Seeking a nanobody for a DUF6915 protein

The target was a DUF6915 domain-containing protein from Bacteroidota.

Target sequence: MSAPHIHAISSAKKYGGVMDDYMEIHAKMDCSKGYFPDNRHRVLTHTMFWIQEVMLPIFGHVMTNSDGKIVSVKDICEQHILEDYRQKFIPTPQDFIQEMEFKDWMQNGRSVPESCKKLYKAKRDFSQSNID

Starting nanobody, numbered sequentially along its chain: QVQLQESGGGLVEAGGSLRLSCLGSGLTSELLGNGWFRQAPGKEREFVASIDWLIGKTNYADSVKGRFTISRDNAKNTVYLQMSSLKPEDTAVYYCAGFLGGNRKVWGQGTQVTVSS

Here is the predicted structure of the unmutated complex.
């Protein structure tokens, strides 16, 4: 598993500055680690969706490193993903989804996932559902 | 193509104030951010300030923090550097830079700032 500091060292070599300039960005790219038993956590953070909809709004288009060099945040994030896939590709959300079996609960709650059946039933019993 | 033109330089006494402008023209929508850099005679060009175009995040060199403010007027395609409490060591040619990603940047021609003691 790649640690954020390995990516931050790589960013410092590529763009200048020091590892600490890039740690926050790379930590956020890997913040999904721990939600899965393996690298499938990257479904959450390792596509252009995460970069465009999460990383850029938080960090902006550019950051300034400790050497006074201005670096594209998108470039840093794309390189993070490329490093995790041996420089070969950046996956799309569709690449992940096409490996997923579609279930009725995913279609607007037509069924209930097994993990949620106890909780979902309890909420209905207390009449705490909102109609929105 | 993006072009940048600085203005507003001049001679000012120590402790004084000056505002530099950087007018962008051409394909300015491709810019990710702007920066101000400066170069004194016989020295390397150094970073002064930067501003991100998406969220407006700014950064400053330690030597100018609290004295200089970078800002942007999107309607005018203009980036400003408000300089106050000027010191003789601030004397330099000031350059506006625009950043396009992929380590690409464009530079203006520069404007001279001279701070007399």
């Amino acid at each position: 598993m790649s640690a954020p500091h390995i990516h931050a060292i790589s960013s410092a070599k590529k763009y200048g500055g020091v590892m600490d300039d890039y740690m926050e960005i790379h930590a956020k790219m890997d913040c999904s680690k721990g939600y899965f038993p393996d690298n499938r956590h990257r479904v959450l953070t390792h596509t252009m969706f995460w970069i465009q909809e999460v990383m850029l709004p938080i960090f902006g288009h550019v950051m300034t490193n400790s050497d006074g060099k201005i670096v594209s945040v998108k470039d840093i994030c794309e390189q993070h993903i490329l490093e995790d896939y041996r420089q070969k590709f950046i996956p799309t959300p569709q690449d992940f989804i096409q490996e997923m079996e579609f279930k009725d609960w995913m279609q607007n709650g037509r069924s209930v996932p097994e993990s949620c059946k106890k909780l979902y039933k309890a909420k209905r019993d207390f009449s705490q559902s909102n109609i929105d | 193509q993006v072009q940048l033109q600085e203005s507003g330089g001049g001679l000012v006494e120590a402790g004084g104030s000056l505002r530099l402008s950087c007018l962008g023209s051409g394909l300015t929508s491709e810019l990710l951010g702007n920066g101000w850099f400066r170069q004194a005679p016989g020295k390397e060009r150094e970073f002064v300030a930067s501003i991100d175009w998406l969220i407006g995040k700014t950064n400053y060199a330690d030597s100018v923090k609290g004295r200089f403010t970078i800002s942007r007027d999107n309607a005018k395609n203009t980036v400003y550097l408000q300089m106050s409490s000027l010191k003789p060591e601030d004397t330099a040619v000031y350059y506006c830079a625009g950043f396009l990603g992929g380590n690409r940047k464009v530079w203006g021609q520069g404007t001279q700032v001279t701070v007399s003691s």

All the structures and binding outcomes you will meet here were computed, and none was measured.

The first candidate carried N103S, in the nanobody's CDR3, and it ranked about level with the starting design. N103 had only grazed the target's Y15 and D75, and serine kept just the faint touch on D75. Elsewhere, the binder's F99 picked up contact with target V62. Exchanging one small polar side chain for another at such a loose contact apparently mattered little, and the starting design remained the running best.

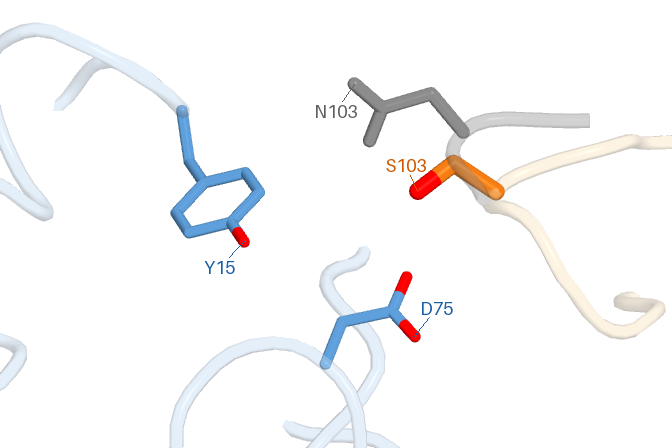
N103S beside target Y15 and D75, with the old side chain in gray, the new one in orange and target residues in blue. Here and below, any dashes link polar atoms that lie close in one sampled model; a bond that most other predictions lack is treated as absent in the text.

Next came L32W, in CDR1, which ranked far worse. Leucine had rested against the target's H61 and V62, but with tryptophan the complex could not be modelled reliably. Both side chains are hydrophobic, so I would suspect size and shape: a rigid double ring needs much more room than leucine does.

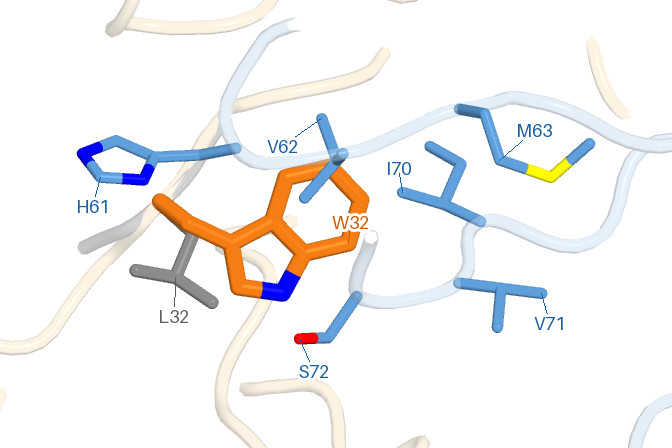
L32W laid onto the earlier design's pose, near target H61, V62, I70 and S72.

With S50H, in CDR2, the candidate was expected to be a weaker binder. Serine had formed a hydrogen bond to target T64. Histidine kept that bond and also reached target M63 and I70, while the binder's N59 lost its contact with T64. The larger ring may have disturbed the fit around it. Notice that a residue can gain contacts while the design as a whole loses ground.

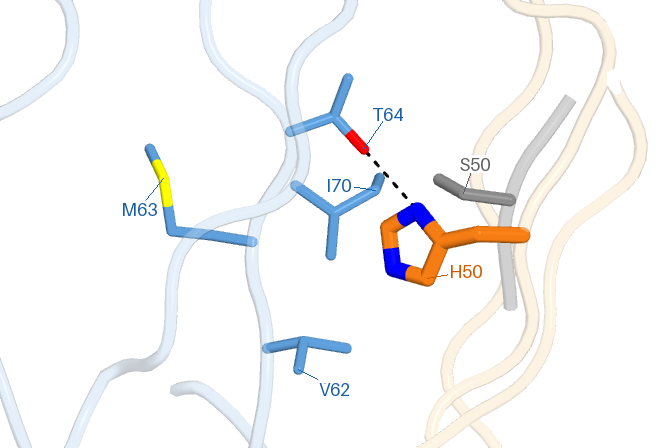
S50H with target V62, M63, T64 and I70.

At the same position, S50D ranked far worse than the running best. Where serine had bonded to target T64, aspartate left no dependable picture of the complex. A charged group is costly to strip of water, and the nearby T64 and I70 offered no opposite charge in return, which could explain the result.

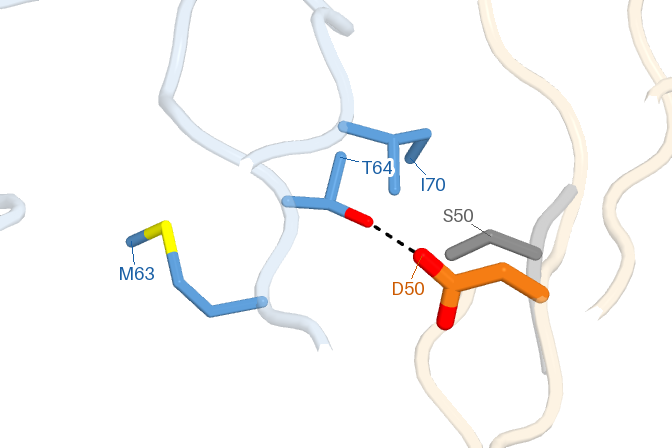
S50D with target M63, T64 and I70.

The CDR3 mutation K105Y gave a candidate that ranked better. Lysine had made no consistent contact with the target. Tyrosine lay against target I70 and formed a hydrogen bond to its backbone, and the binder's F99 gained contacts with target V62, V71 and S72. An aromatic ring offers a broad surface to a hydrophobic side chain, which plausibly suited I70 on its strand. This candidate became the running best.

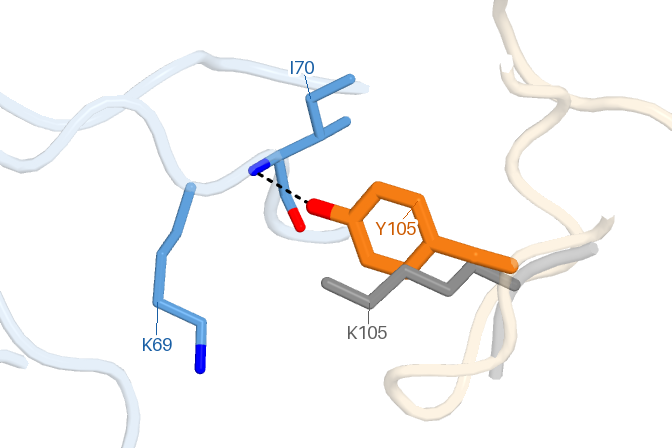
K105Y beside target K69 and I70.

Back in CDR2, D52E ranked worse. Aspartate had nestled against target G60, H61 and V62, with hydrogen bonds to the backbone of both H61 and V62. Glutamate kept the bond to H61 but lost the one to V62. Other contacts shifted in both directions, with the binder's F37 and S50 leaving target I70 and its F47 gaining contact there. The charge was unchanged, so the extra carbon probably put the carboxylate out of register with the backbone.

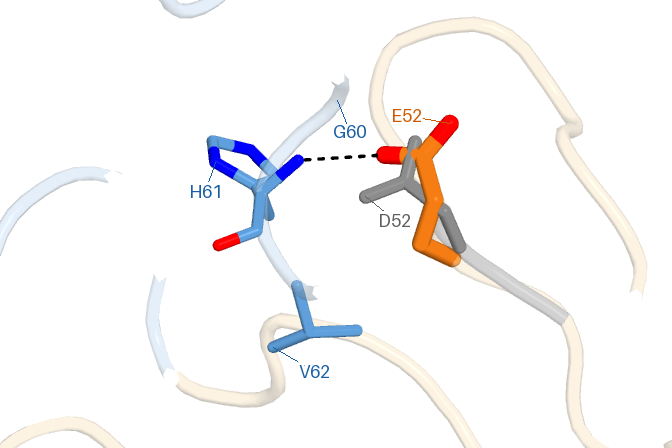
D52E against target G60, H61 and V62.

A little farther along that loop, I55Q ranked far worse. Isoleucine had covered target P57, F59 and G60, where a helix gives way to a loop, and with glutamine no trustworthy binding arrangement emerged. That patch is largely nonpolar, and a flexible side chain ending in an amide was probably a poor partner for it.

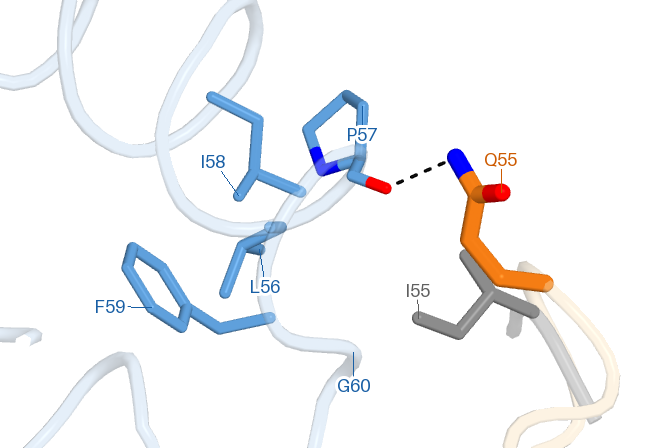
I55Q beside target L56, P57, I58, F59 and G60.

The candidate with W53I, also in CDR2, was predicted to be a stronger binder. Neither tryptophan nor isoleucine made lasting contact with the target, so the contacts do not explain this one. Position 53 sits between the binder's D52 and L54, which both touched the target, and an effect on the loop's shape is possible, though that is only a guess. W53I joined K105Y in the running best.

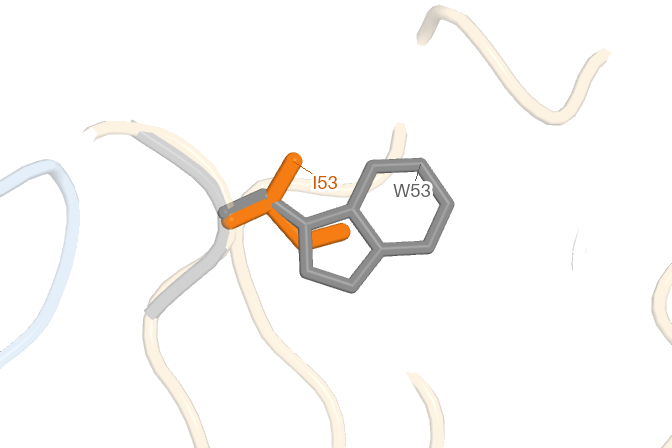
W53I, with no target residue close enough to be drawn.

Then came F99V, in CDR3, and it ranked better than the running best. Phenylalanine had touched target V62, I70, V71 and S72, whereas valine touched only V62 and I70. Meanwhile the binder's L32 reached target S72, and its N103 formed a hydrogen bond to target K69. My reading is that valine preserved the useful hydrophobic contact while letting neighboring residues settle in. F99V was carried forward with K105Y and W53I.

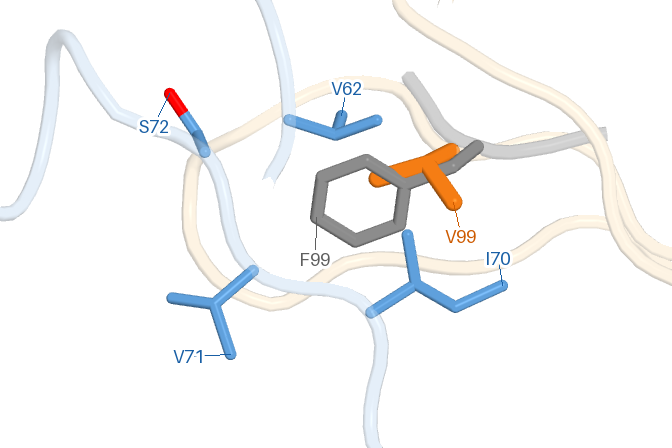
F99V with target V62, I70, V71 and S72.

D52T, in CDR2, ranked far worse. Aspartate's hydrogen bonds to the backbone of target H61 and V62 gave way to a complex too uncertain to interpret. Threonine is polar, but it is shorter, branched and without a carboxylate. Taken together with glutamate, it suggested that this site depended on both the chemical group and its exact reach.

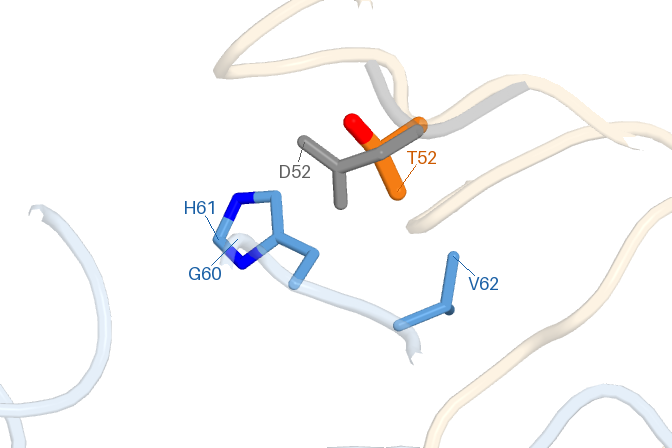
D52T laid onto the earlier design's pose, beside target G60, H61 and V62.

For L54I, in the same loop, the prediction was a much weaker binder. Leucine had contacted target L56, G60 and H61, and isoleucine retained only H61. The losses spread, as the binder's I55 came away from target P57 and F59, and its L32 from H61. Leucine and isoleucine have the same atoms, but isoleucine branches closer to the backbone, and that shape seems to have unseated this part of the loop.

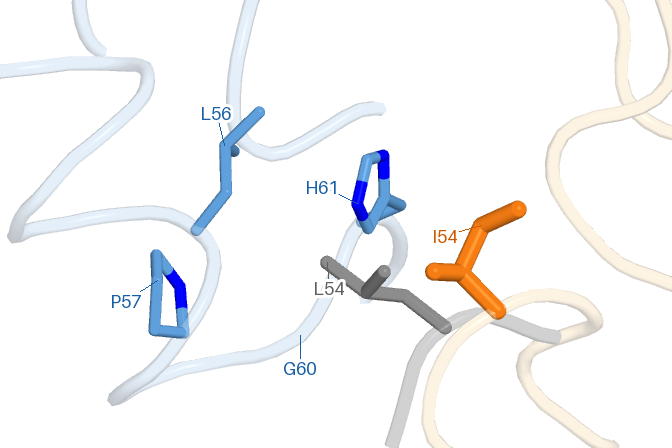
L54I with target L56, P57, G60 and H61.

Y105K put lysine back into CDR3, and the candidate ranked worse. Tyrosine had been lying against target K69 and I70. Lysine kept a hydrogen bond to the I70 backbone but made neither of those packing contacts. The binder's N103 also traded its bond to K69 for a backbone bond to target D75, and its L32 left target S72. Since the bond to I70 survived, tyrosine's advantage probably lay in its ring, and a positive charge beside K69 may also have been unwelcome.

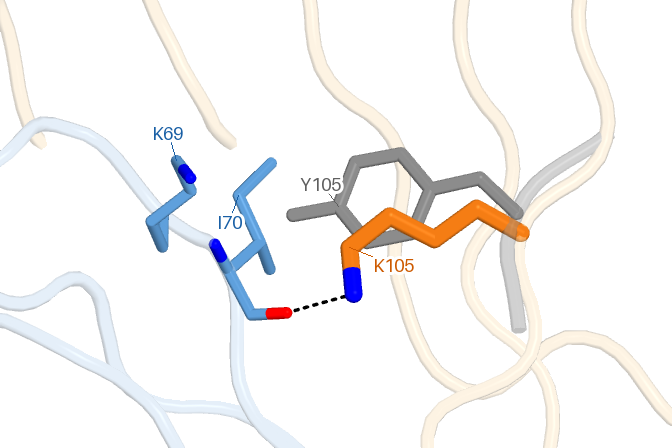
Y105K beside target K69 and I70.

In CDR1, G33T ranked far worse. Glycine had only brushed target V62, yet threonine left the nanobody without a credible placement on the target. Glycine lets surfaces approach closely and allows backbone shapes that other residues resist. Either property could have mattered, and the faint contact alone does not tell us which.

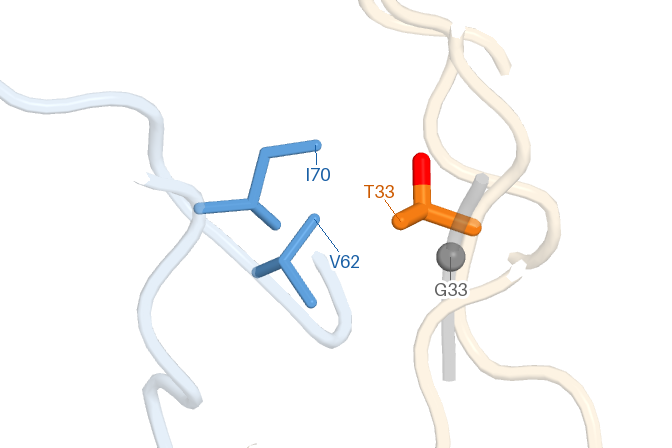
G33T near target V62 and I70.

The candidate carrying I55Y, in CDR2, was expected to bind more weakly. Tyrosine kept isoleucine's contacts with target P57 and G60 but exchanged F59 for L56. The binder's K57 now touched target F59 and G60, while its L54 lost target L56 and G60, and its L32 lost S72. The ring seems to have displaced its neighbor L54. Alongside glutamine, this pointed to a site that preferred a compact, nonpolar side chain.

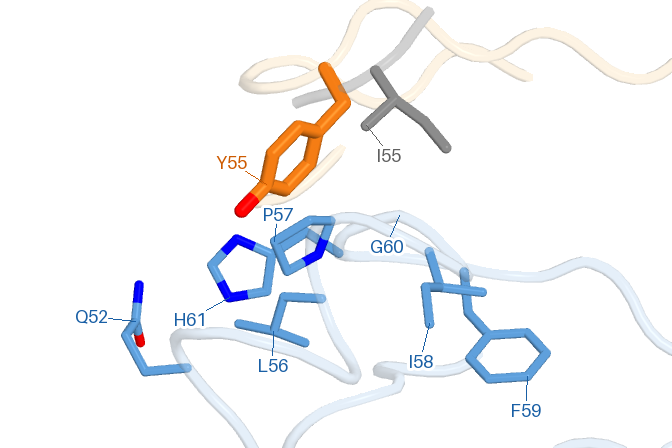
I55Y with target L56, P57, F59, G60 and H61.

With G35T, at the end of CDR1, the ranking was far worse. Glycine had been just within reach of target I70, and the threonine version yielded no reliable model of the complex. I70 was already surrounded by the binder's F37, F47, S50, V99 and Y105, so an added branched side chain may have had nowhere to go.

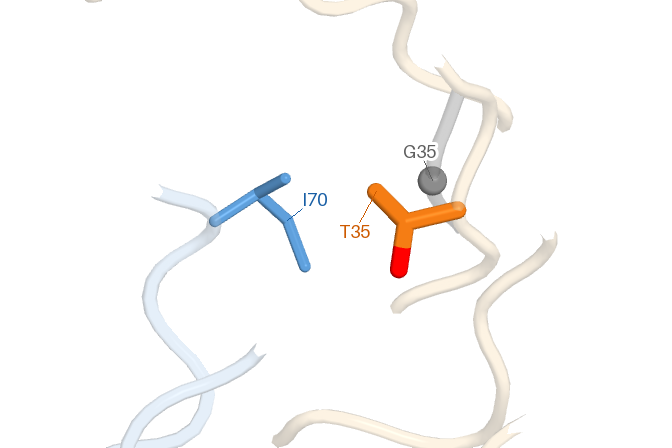
G35T near target I70.

L32N, also in CDR1, ranked worse. Leucine had touched target H61 and S72, and asparagine kept only H61. The binder's N103 rearranged too, giving up its bond to target K69 for interactions with Y15, S72 and D75. Asparagine is close to leucine in size but polar. With the tryptophan result in mind, I would infer that this position needed both moderate size and a hydrophobic surface.

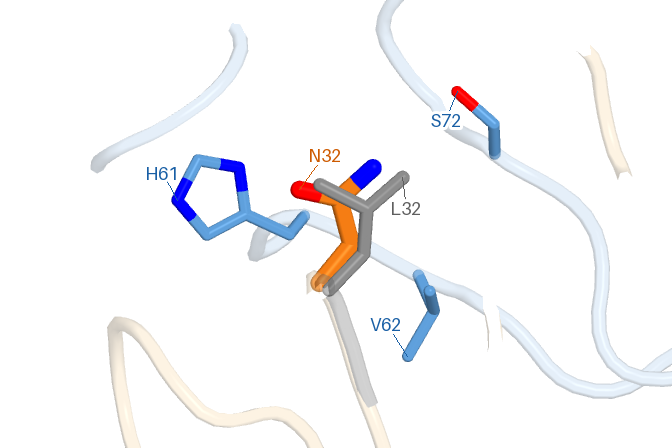
L32N with target H61, V62 and S72.

S50Y, in CDR2, produced a candidate that ranked far worse. Serine had been bonding to target T64 and touching I70, and with tyrosine no convincing complex could be predicted. Tyrosine also has a hydroxyl, but carries it at the end of a large ring. Histidine, aspartate and tyrosine had all fallen below serine, consistent with a tight space suited to a small, neutral polar group.

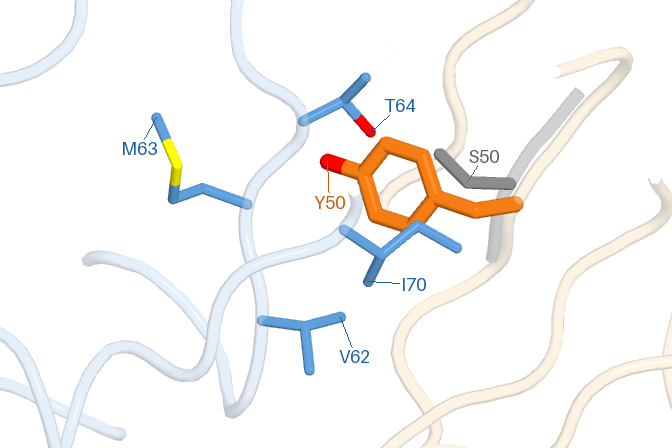
S50Y with target V62, M63, T64 and I70.

The best design overall therefore carried W53I, F99V and K105Y. It ranked far better than the starting nanobody, and its interface was predicted with confidence.

Final sequence: QVQLQESGGGLVEAGGSLRLSCLGSGLTSELLGNGWFRQAPGKEREFVASIDILIGKTNYADSVKGRFTISRDNAKNTVYLQMSSLKPEDTAVYYCAGVLGGNRYVWGQGTQVTVSS

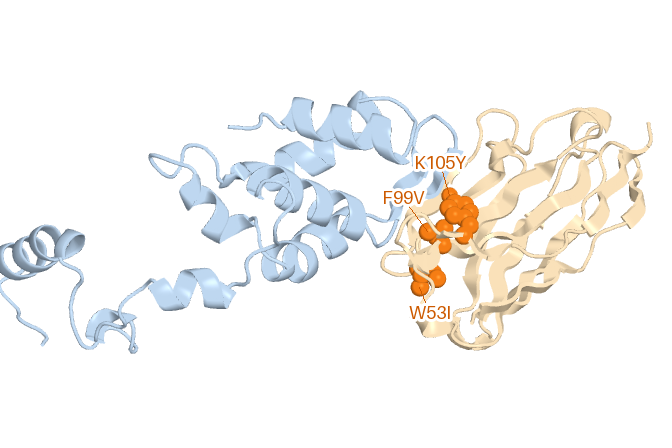
The whole final complex, with the target in pale blue, the binder in pale orange and the side chains that differ from the start as orange spheres.

So what did this target want from a binder? Along the target's stretch from L56 to V62, the predictions favored a closely fitted CDR2. That meant aspartate at binder position 52 to bond with the H61 and V62 backbone, leucine at 54 against L56, G60 and H61, and compact, hydrophobic isoleucine at 55 over P57 and F59. Isoleucine was also preferred to tryptophan at 53, for reasons the contacts did not reveal.

On the target's strands, the predictions favored nonpolar cover for I70, with valine at binder position 99 and tyrosine at 105, alongside the framework's F37 and F47, which were never varied. They also favored a small serine at 50 to bond with target T64, and leucine at 32 against target H61 and S72. Binder position 103 tolerated serine when it was tried in the starting design.

The things to avoid, by these same predictions, were bulk or negative charge at binder position 50, threonine in place of the glycines at 33 and 35, polar amides or large rings at 32 and 55, and lysine at 105. Even the seemingly conservative D52E and L54I were disfavored, so along the target's loop at G60 and H61, length and branching appeared to matter as much as chemical class.